How does a protein hold on to a surface that is oily in one place and charged in the next? Our target, an RNA-binding protein from cyanobacteria, offers helices bearing leucines and a tyrosine, with acidic and basic side chains nearby. Our binder, a nanobody, has to face that mixture with its framework and three loops, CDR1 to CDR3.

Here is the target: MDDKVQQGESWLENLLQLSGLDASVKHEAAHMADDGSCWIEIDASSLTPEQIQALTGSHGEVLDSMQYLINTTLNLGKQEGSQQPYTIELNGYRARRQAELKQIAENAVNRVLETGEEYEIPSLSSAERRQVHTYLKDYEHIKTESRGQEPDRRLVVRRLD

And here is the starting nanobody: QVQLQESGGGLVQAGGSLRLSCKASGITISNNAMTWYRQAPGKERELVALIIPGGFILTVDSVKGRFTISRDNVQNTVYLEMNNLKPEDTAVYYCNAYDEETGKNYWGQGTQVTVSS

Predicted structure:
């Protein structure tokens, strides 16, 4: 495997050790994805459901923060063309949640187009709000914005015209 | 006009203590991942400690038990309490804020910490 994969796996193992969990990286799952991101996975086989929840967070926010950390730390000082993006996965969370968020976003658009009134999507993490904003960018007559402060921050979908 | 202003650095003897502050304006620290980094002369900038919006804290092994990150959401300020300082802790300490929702990353200008033997 690439030196980048080994760097990412070593970093993540060190982070898990600092978190006080007896967890390791699932080395056989590491790969370069089609989008250029190096995927590394936390091995869930030795974790209880409570430990998986703690490493994930209610809306993936803990997992997303680990991903922020690896990307910031391992790319610090590197020029844009030399950066290696990383994706951290745990127990299929990202795949399942991505499908759910797409459905939530499409439902919100349908409600806004049907009623003409703005619609609030509650209970999304900051990373999830970013995903919904991004997904809805392609909708021509839809605008999104986030309102409020954590933990009560929410995503608002409305008709643009 | 996002601004991160570090303060509290200075010269201290080995075994001493300092408390660094990072006062934020233009952003709300409770909405951001807040991180301390440091850079010693001739070395790459390295992670020291992190606190995220949900309260999860990470401190690297080299300073674990000696440094504590915390935040005051009312004063919009992040702290790094540094105890039992060693000459190898000598560095410029930088505050970083990352907004996961927008993908925006902000850096302070740093504060010098010098630990003499």
């Amino acid at each position: 495997m690439d030196d980048k994969v080994q760097q990412g796996e070593s970093w993540l193992e060190n982070l898990l050790q600092l978190s006080g969990l007896d967890a390791s990286v699932k080395h056989e799952a590491a790969h370069m994805a089609d989008d250029g991101s190096c995927w590394i996975e936390i091995d869930a086989s030795s974790l209880t459901p409570e430990q998986i929840q703690a490493l994930t967070g209610s809306h993936g926010e803990v997992l997303d923060s680990m991903q922020y950390l690896i990307n910031t730390t391992l790319n610090l000082g590197k020029q844009e063309g030399s950066q290696q993006p990383y994706t951290i996965e745990l127990n299929g969370y990202r795949a399942r949640r991505q499908a759910e968020l797409k459905q939530i976003a499409e439902n919100a658009v349908n409600r806004v187009l049907e009623t003409g009134e703005e619609y609030e999507i509650p209970s999304l993490s900051s990373a999830e709000r970013r995903q919904v904003h991004t997904y809805l960018k392609d909708y021509e007559h839809i605008k999104t914005e986030s309102r409020g402060q954590e933990p009560d921050r929410r995503l608002v979908v409305r008709r643009l015209d | 006009q996002v601004q991160l202003q570090e303060s509290g650095g200075g010269l201290v003897q080995a075994g001493g203590s300092l408390r660094l502050s990072c006062k934020a304006s233009g952003i709300t620290i409770s909405n951001n991942a807040m991180t301390w980094y440091r850079q010693a002369p001739g070395k790459e900038r390295e992670l020291v400690a992190l606190i995220i919006p949900g309260g999860f804290i990470l401190t690297v092994d080299s300073v674990k038990g000696r440094f504590t990150i915390s935040r005051d959401n009312v004063q919009n300020t992040v702290y790094l309490e540094m105890n039992n300082l060693k000459p190898e802790d000598t560095a410029v300490y930088y505050c970083n804020a990352y907004d996961e929702e927008t993908g925006k990353n902000y850096w302070g200008q740093g504060t010098q910490v010098t630990v003499s033997s």

Every structure and binding outcome here is computed, and none has been measured. Numbering runs sequentially along each chain, without an antibody scheme. Each round mutates the best design so far, which we call the parent.

We begin in CDR3. Should the binder carry Y to L at position 98, its predicted affinity falls. The tyrosine lies against target Y68 and hydrogen-bonds to target R130. Leucine has neither ring nor polar group, which may be why no reliable pose emerges. We keep the tyrosine.

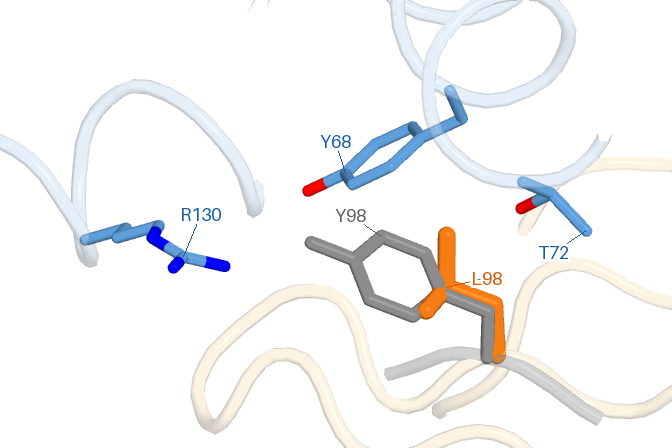
Y to L at position 98 near target Y68, T72 and R130, with the old side chain gray, the new one orange and target residues blue. Each close-up shows one of several predicted models, with close polar atoms joined by dashes; only those that persist from model to model count as bonds in the text.

Next comes I to G at position 52, in CDR2, and the predicted verdict is improved binding. Isoleucine only grazes target E61 and S65; glycine grazes S65 alone, and binder E100 loses its hydrogen bond to target S126. Those contacts explain no gain, though less bulk may let the loop settle. This becomes the parent.

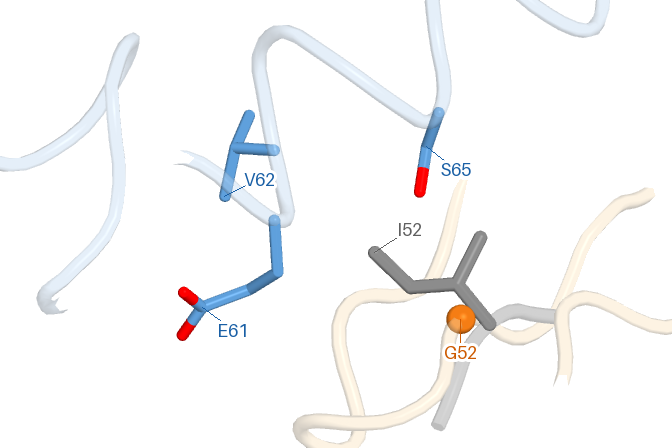
I to G at position 52, with target E61, V62 and S65.

Relative to that parent, G to E at position 103, in CDR3, strengthens the modelled association. Glycine hardly reaches target R130, whereas glutamate rests against it and forms a salt bridge. Binder E100 also gains a backbone hydrogen bond to that arginine. Engaging R130 is the likely benefit, and we carry the mutation forward.

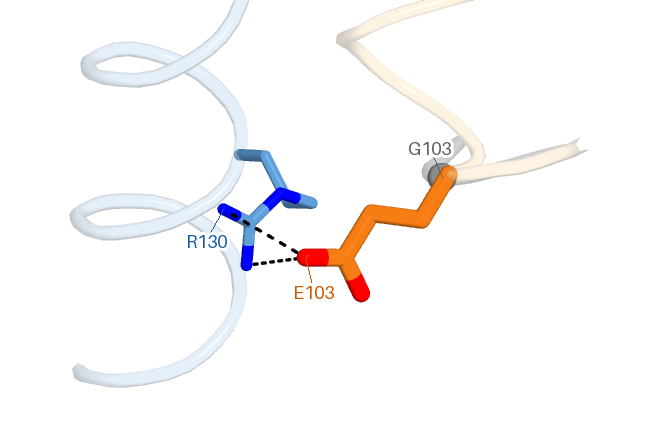
G to E at position 103, with target R130.

With E to L at position 100, also in CDR3, predicted binding is greatly diminished. The glutamate sits near a like charge, target D64, but it also presses on target S126 and makes that backbone bond to R130. Leucine merely brushes those two, so lost contact seems to outweigh any relief from repulsion. The parent stays.

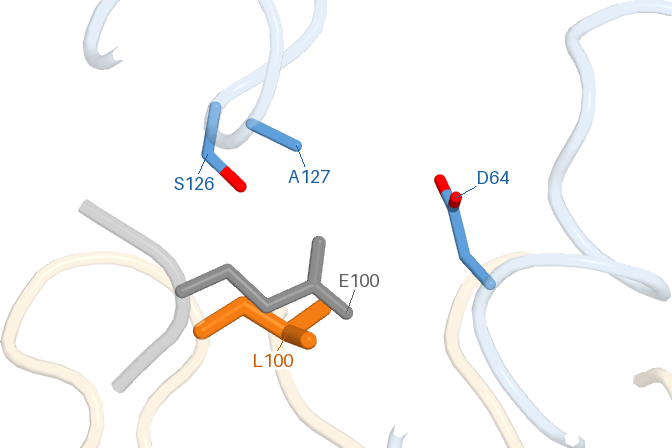
E to L at position 100, with target D64, S126 and A127.

Should the binder carry L to F at position 58, in CDR2, its computed affinity drops sharply. Leucine touches target L15, and the ring extends that to L18 and L69. But binder Y37, L50 and N96 lose contacts with target T73, S65 and Y68, respectively. Perhaps the ring displaces its neighbours in this pose. We set it aside.

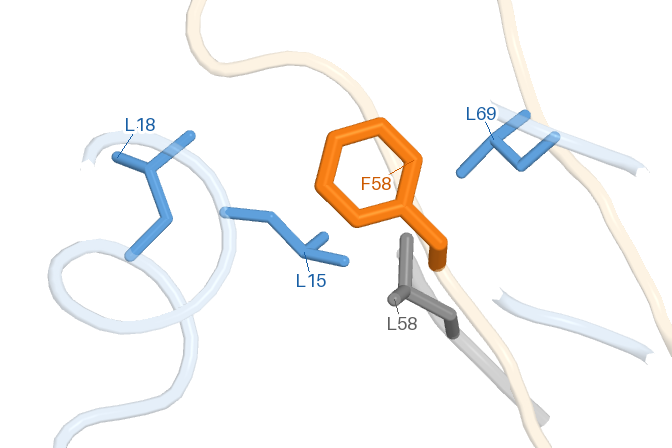
L to F at position 58, with target L15, L18 and L69.

This round combines N to T at position 31 and T to D at 35, in CDR1, with G to E at 52 and F to W at 56, in CDR2. The predicted verdict is much worse binding. No trustworthy pose remains. In the parent, binder N31 meets target E150, T35 hydrogen-bonds to target Y68, and F56 covers target V62 and S65. Added charge or bulk could hurt, but we cannot single out a cause, and keep none.

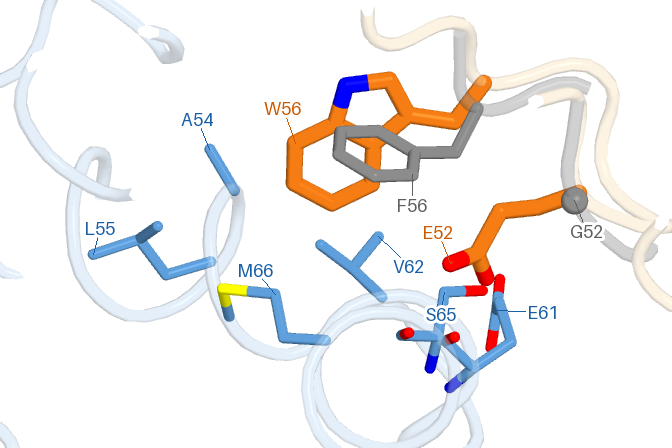
F to W at position 56 and G to E at 52, overlaid on the parent's pose, with target A54, L55, E61, V62, S65 and M66.

Compared with the parent, A to I at position 33, in CDR1, strengthens the predicted association. Both residues touch target Y68, but isoleucine plausibly covers the ring better. Binder Y37 trades its contacts with target T72, T73 and L76 for a hydrogen bond to Y68, while binder N31 and G54 gain hydrogen bonds to target E150 and E61. We have a new parent.

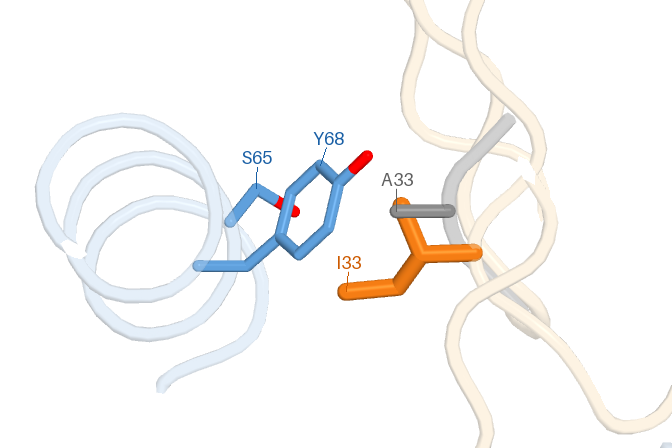
A to I at position 33, with target S65 and Y68.

On this background we revisit E to L at position 100, and modelled binding is greatly diminished. Leucine preserves the packing on target S126 and A127 but cannot hydrogen-bond to the serine. Despite some gains elsewhere, binder T35 also lets go of target Y68. Those losses may be the cost, and glutamate stays.

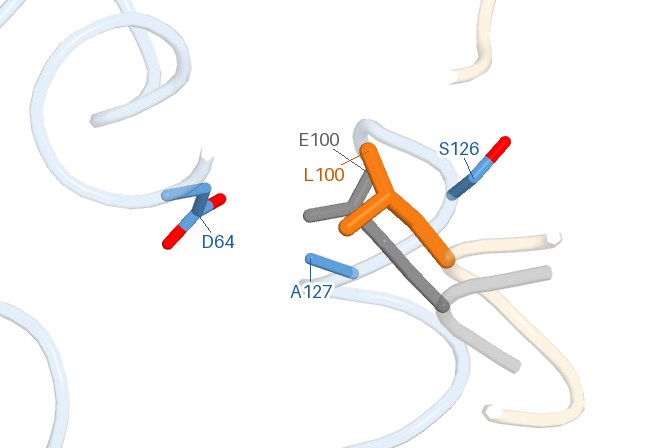
E to L at position 100, with target D64, S126 and A127.

Should the binder carry T to F at position 28, in CDR1, together with P to D at 53, G to V at 54 and T to A at 59, in CDR2, its expected affinity falls steeply. Position 28 still touches target Q149, and 59 loses a faint contact with target S19. Aspartate hydrogen-bonds to target S126 but brings negative charge beside target E150, where proline had packed. Valine touches target E61 without glycine's backbone bond. Either could matter; neither is isolated. The parent stands.

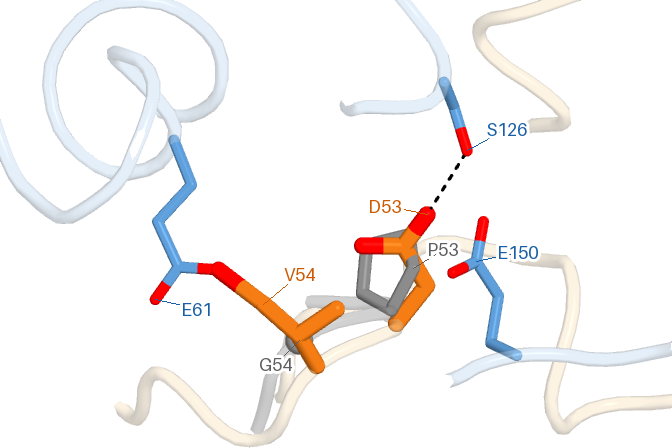
P to D at position 53 and G to V at 54, with target E61, S126 and E150.

Now take N to Y at position 32, in CDR1, with L to F at 58, Y to H at 98 and E to L at 100. The computed verdict is improved binding. The pose shifts. Binder F58 reaches target L15 and L69, where leucine had been touching S19. Binder H98 keeps a ring on target Y68, L100 lies on target S126 and A127 without a charge beside D64, and Y32 finds no lasting partner. Elsewhere, binder F56 adds target M66 and L69, and P53 meets target E61, though T35 leaves Y68.

Notice that two of these mutations did badly alone. The shifted pose may accommodate them, but the credit belongs to the set, and all four go into the new parent.

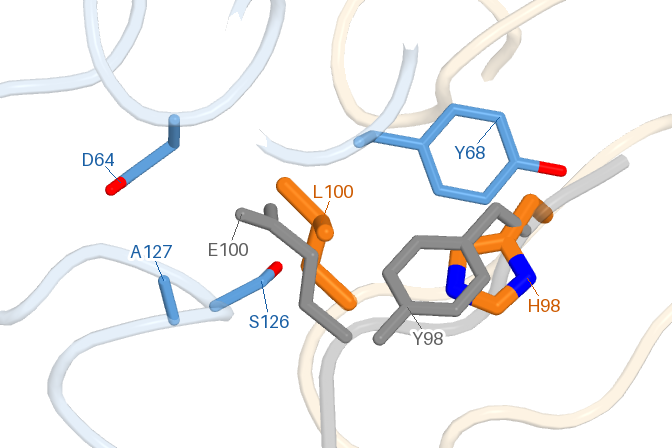
E to L at position 100 and Y to H at 98, with target D64, Y68, S126 and A127.

Relative to this parent, F to I at position 56 greatly weakens the predicted association. Phenylalanine spans target V62, S65, M66 and L69; isoleucine reaches only the first two. Being oily is apparently insufficient without the ring's reach, so phenylalanine stays.

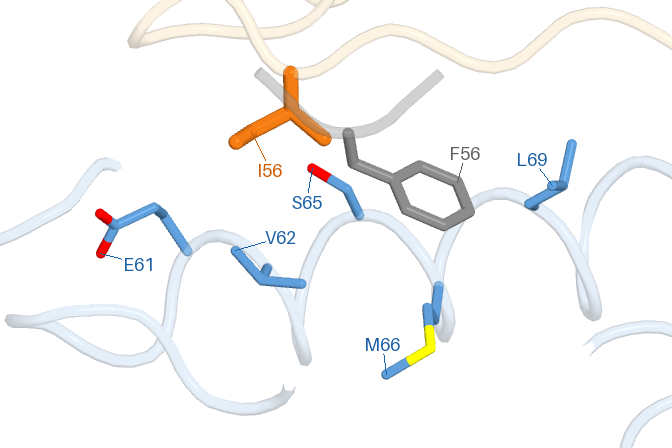
F to I at position 56, with target E61, V62, S65, M66 and L69.

With L to N at position 50, G to W at 52 and F to L at 56, all in CDR2, plus E to Y at 103, modelled binding is greatly diminished. No dependable pose is found. The parent's L50 covers target Y68 and L69, so a polar replacement could hurt, as could crowding at 52 or losing the ring at 56. We cannot separate the effects, and discard the set.

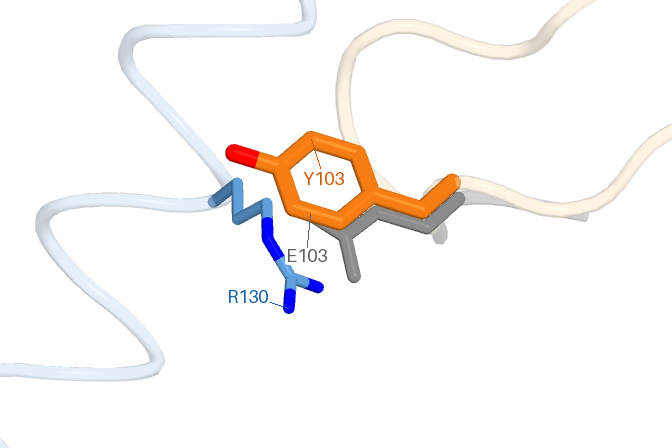
E to Y at position 103, overlaid on the parent's pose, with target R130.

Should the binder carry G to T at position 54, its predicted affinity plunges. Glycine just skims target E61 and V62, and threonine yields no convincing pose. As with valine earlier, a branched side chain may strain or crowd this loop. We keep glycine.

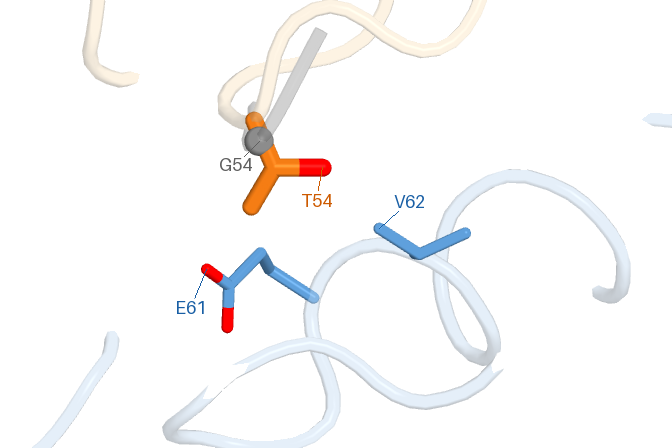
G to T at position 54, overlaid on the parent's pose, with target E61 and V62.

For F to N at position 56, the predicted verdict is much worse binding. A small polar amide is probably poor cover for target V62, M66 and L69, and the model cannot place the binder with confidence. The parent is unchanged.

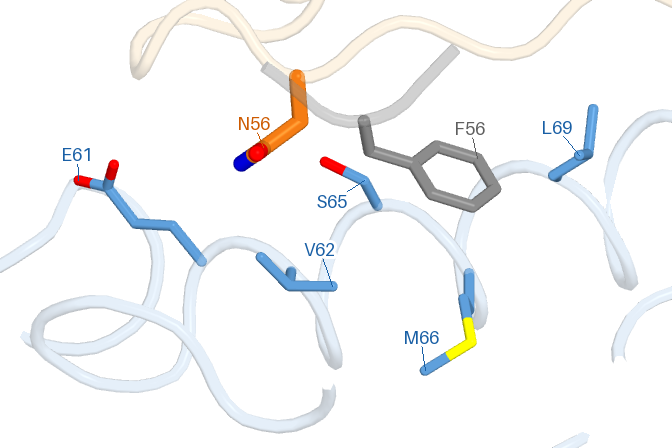
F to N at position 56, with target E61, V62, S65, M66 and L69.

Relative to the parent, E to Y at position 103, on its own, leaves the computed association about the same. Tyrosine gives up the salt bridge but still lies against target R130. So contact with the arginine may matter more than charge. With no clear gain, we retain glutamate.

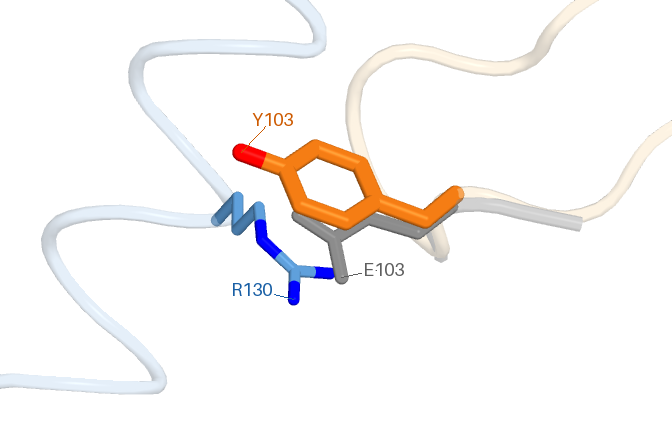
E to Y at position 103, with target R130.

With I to L at position 33, predicted binding is greatly diminished. Isoleucine rests on target Y68, yet its isomer gives no reliable pose. Since alanine was tolerated earlier, the trouble may be where leucine branches. Isoleucine stays.

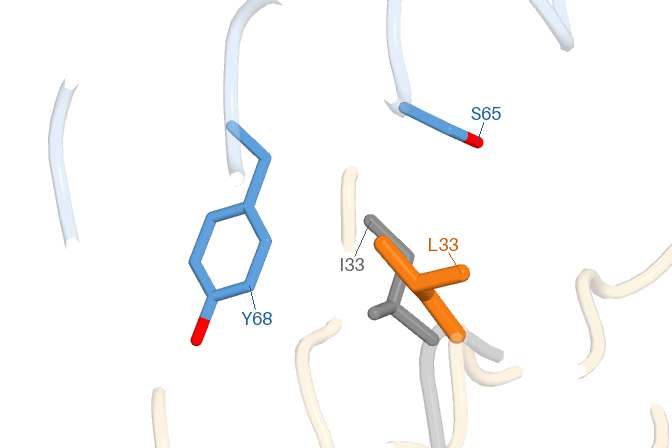
I to L at position 33, with target S65 and Y68.

Our best design therefore comes from round ten, with a confidently modelled interface and far better predicted binding than the start.

Its sequence is: QVQLQESGGGLVQAGGSLRLSCKASGITISNYIMTWYRQAPGKERELVALIGPGGFIFTVDSVKGRFTISRDNVQNTVYLEMNNLKPEDTAVYYCNAHDLETEKNYWGQGTQVTVSS

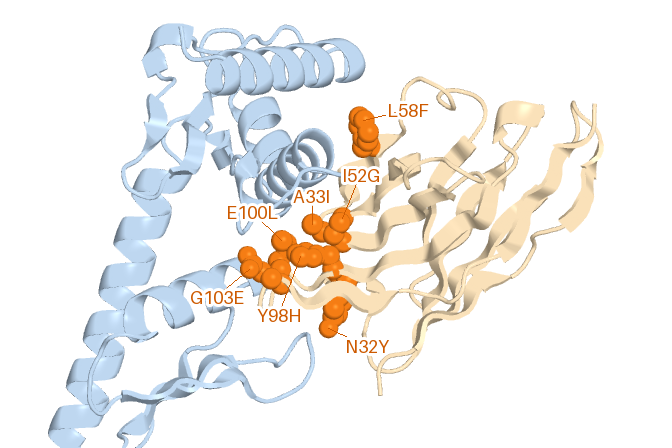
The final complex, with the target pale blue, the binder pale orange and side chains that differ from the start as orange spheres.

So what does this target want? The predictions favor close cover of its oily helical surface: binder I33, L50 and a ring at 98 on target Y68, binder F56 across target V62 to L69, and binder L47 and F58 also on L69. Toward the basic patch, they favor keeping binder E101, never mutated here, which forms salt bridges with target R129 and R153, and placing glutamate or tyrosine at 103 against target R130.

They also favor glycine at binder positions 52 and 54, and argue against smaller residues at 56 and leucine at 33 or 98. And they support F58 and L100 only alongside Y32 and H98, so judge those side chains in the pose they share.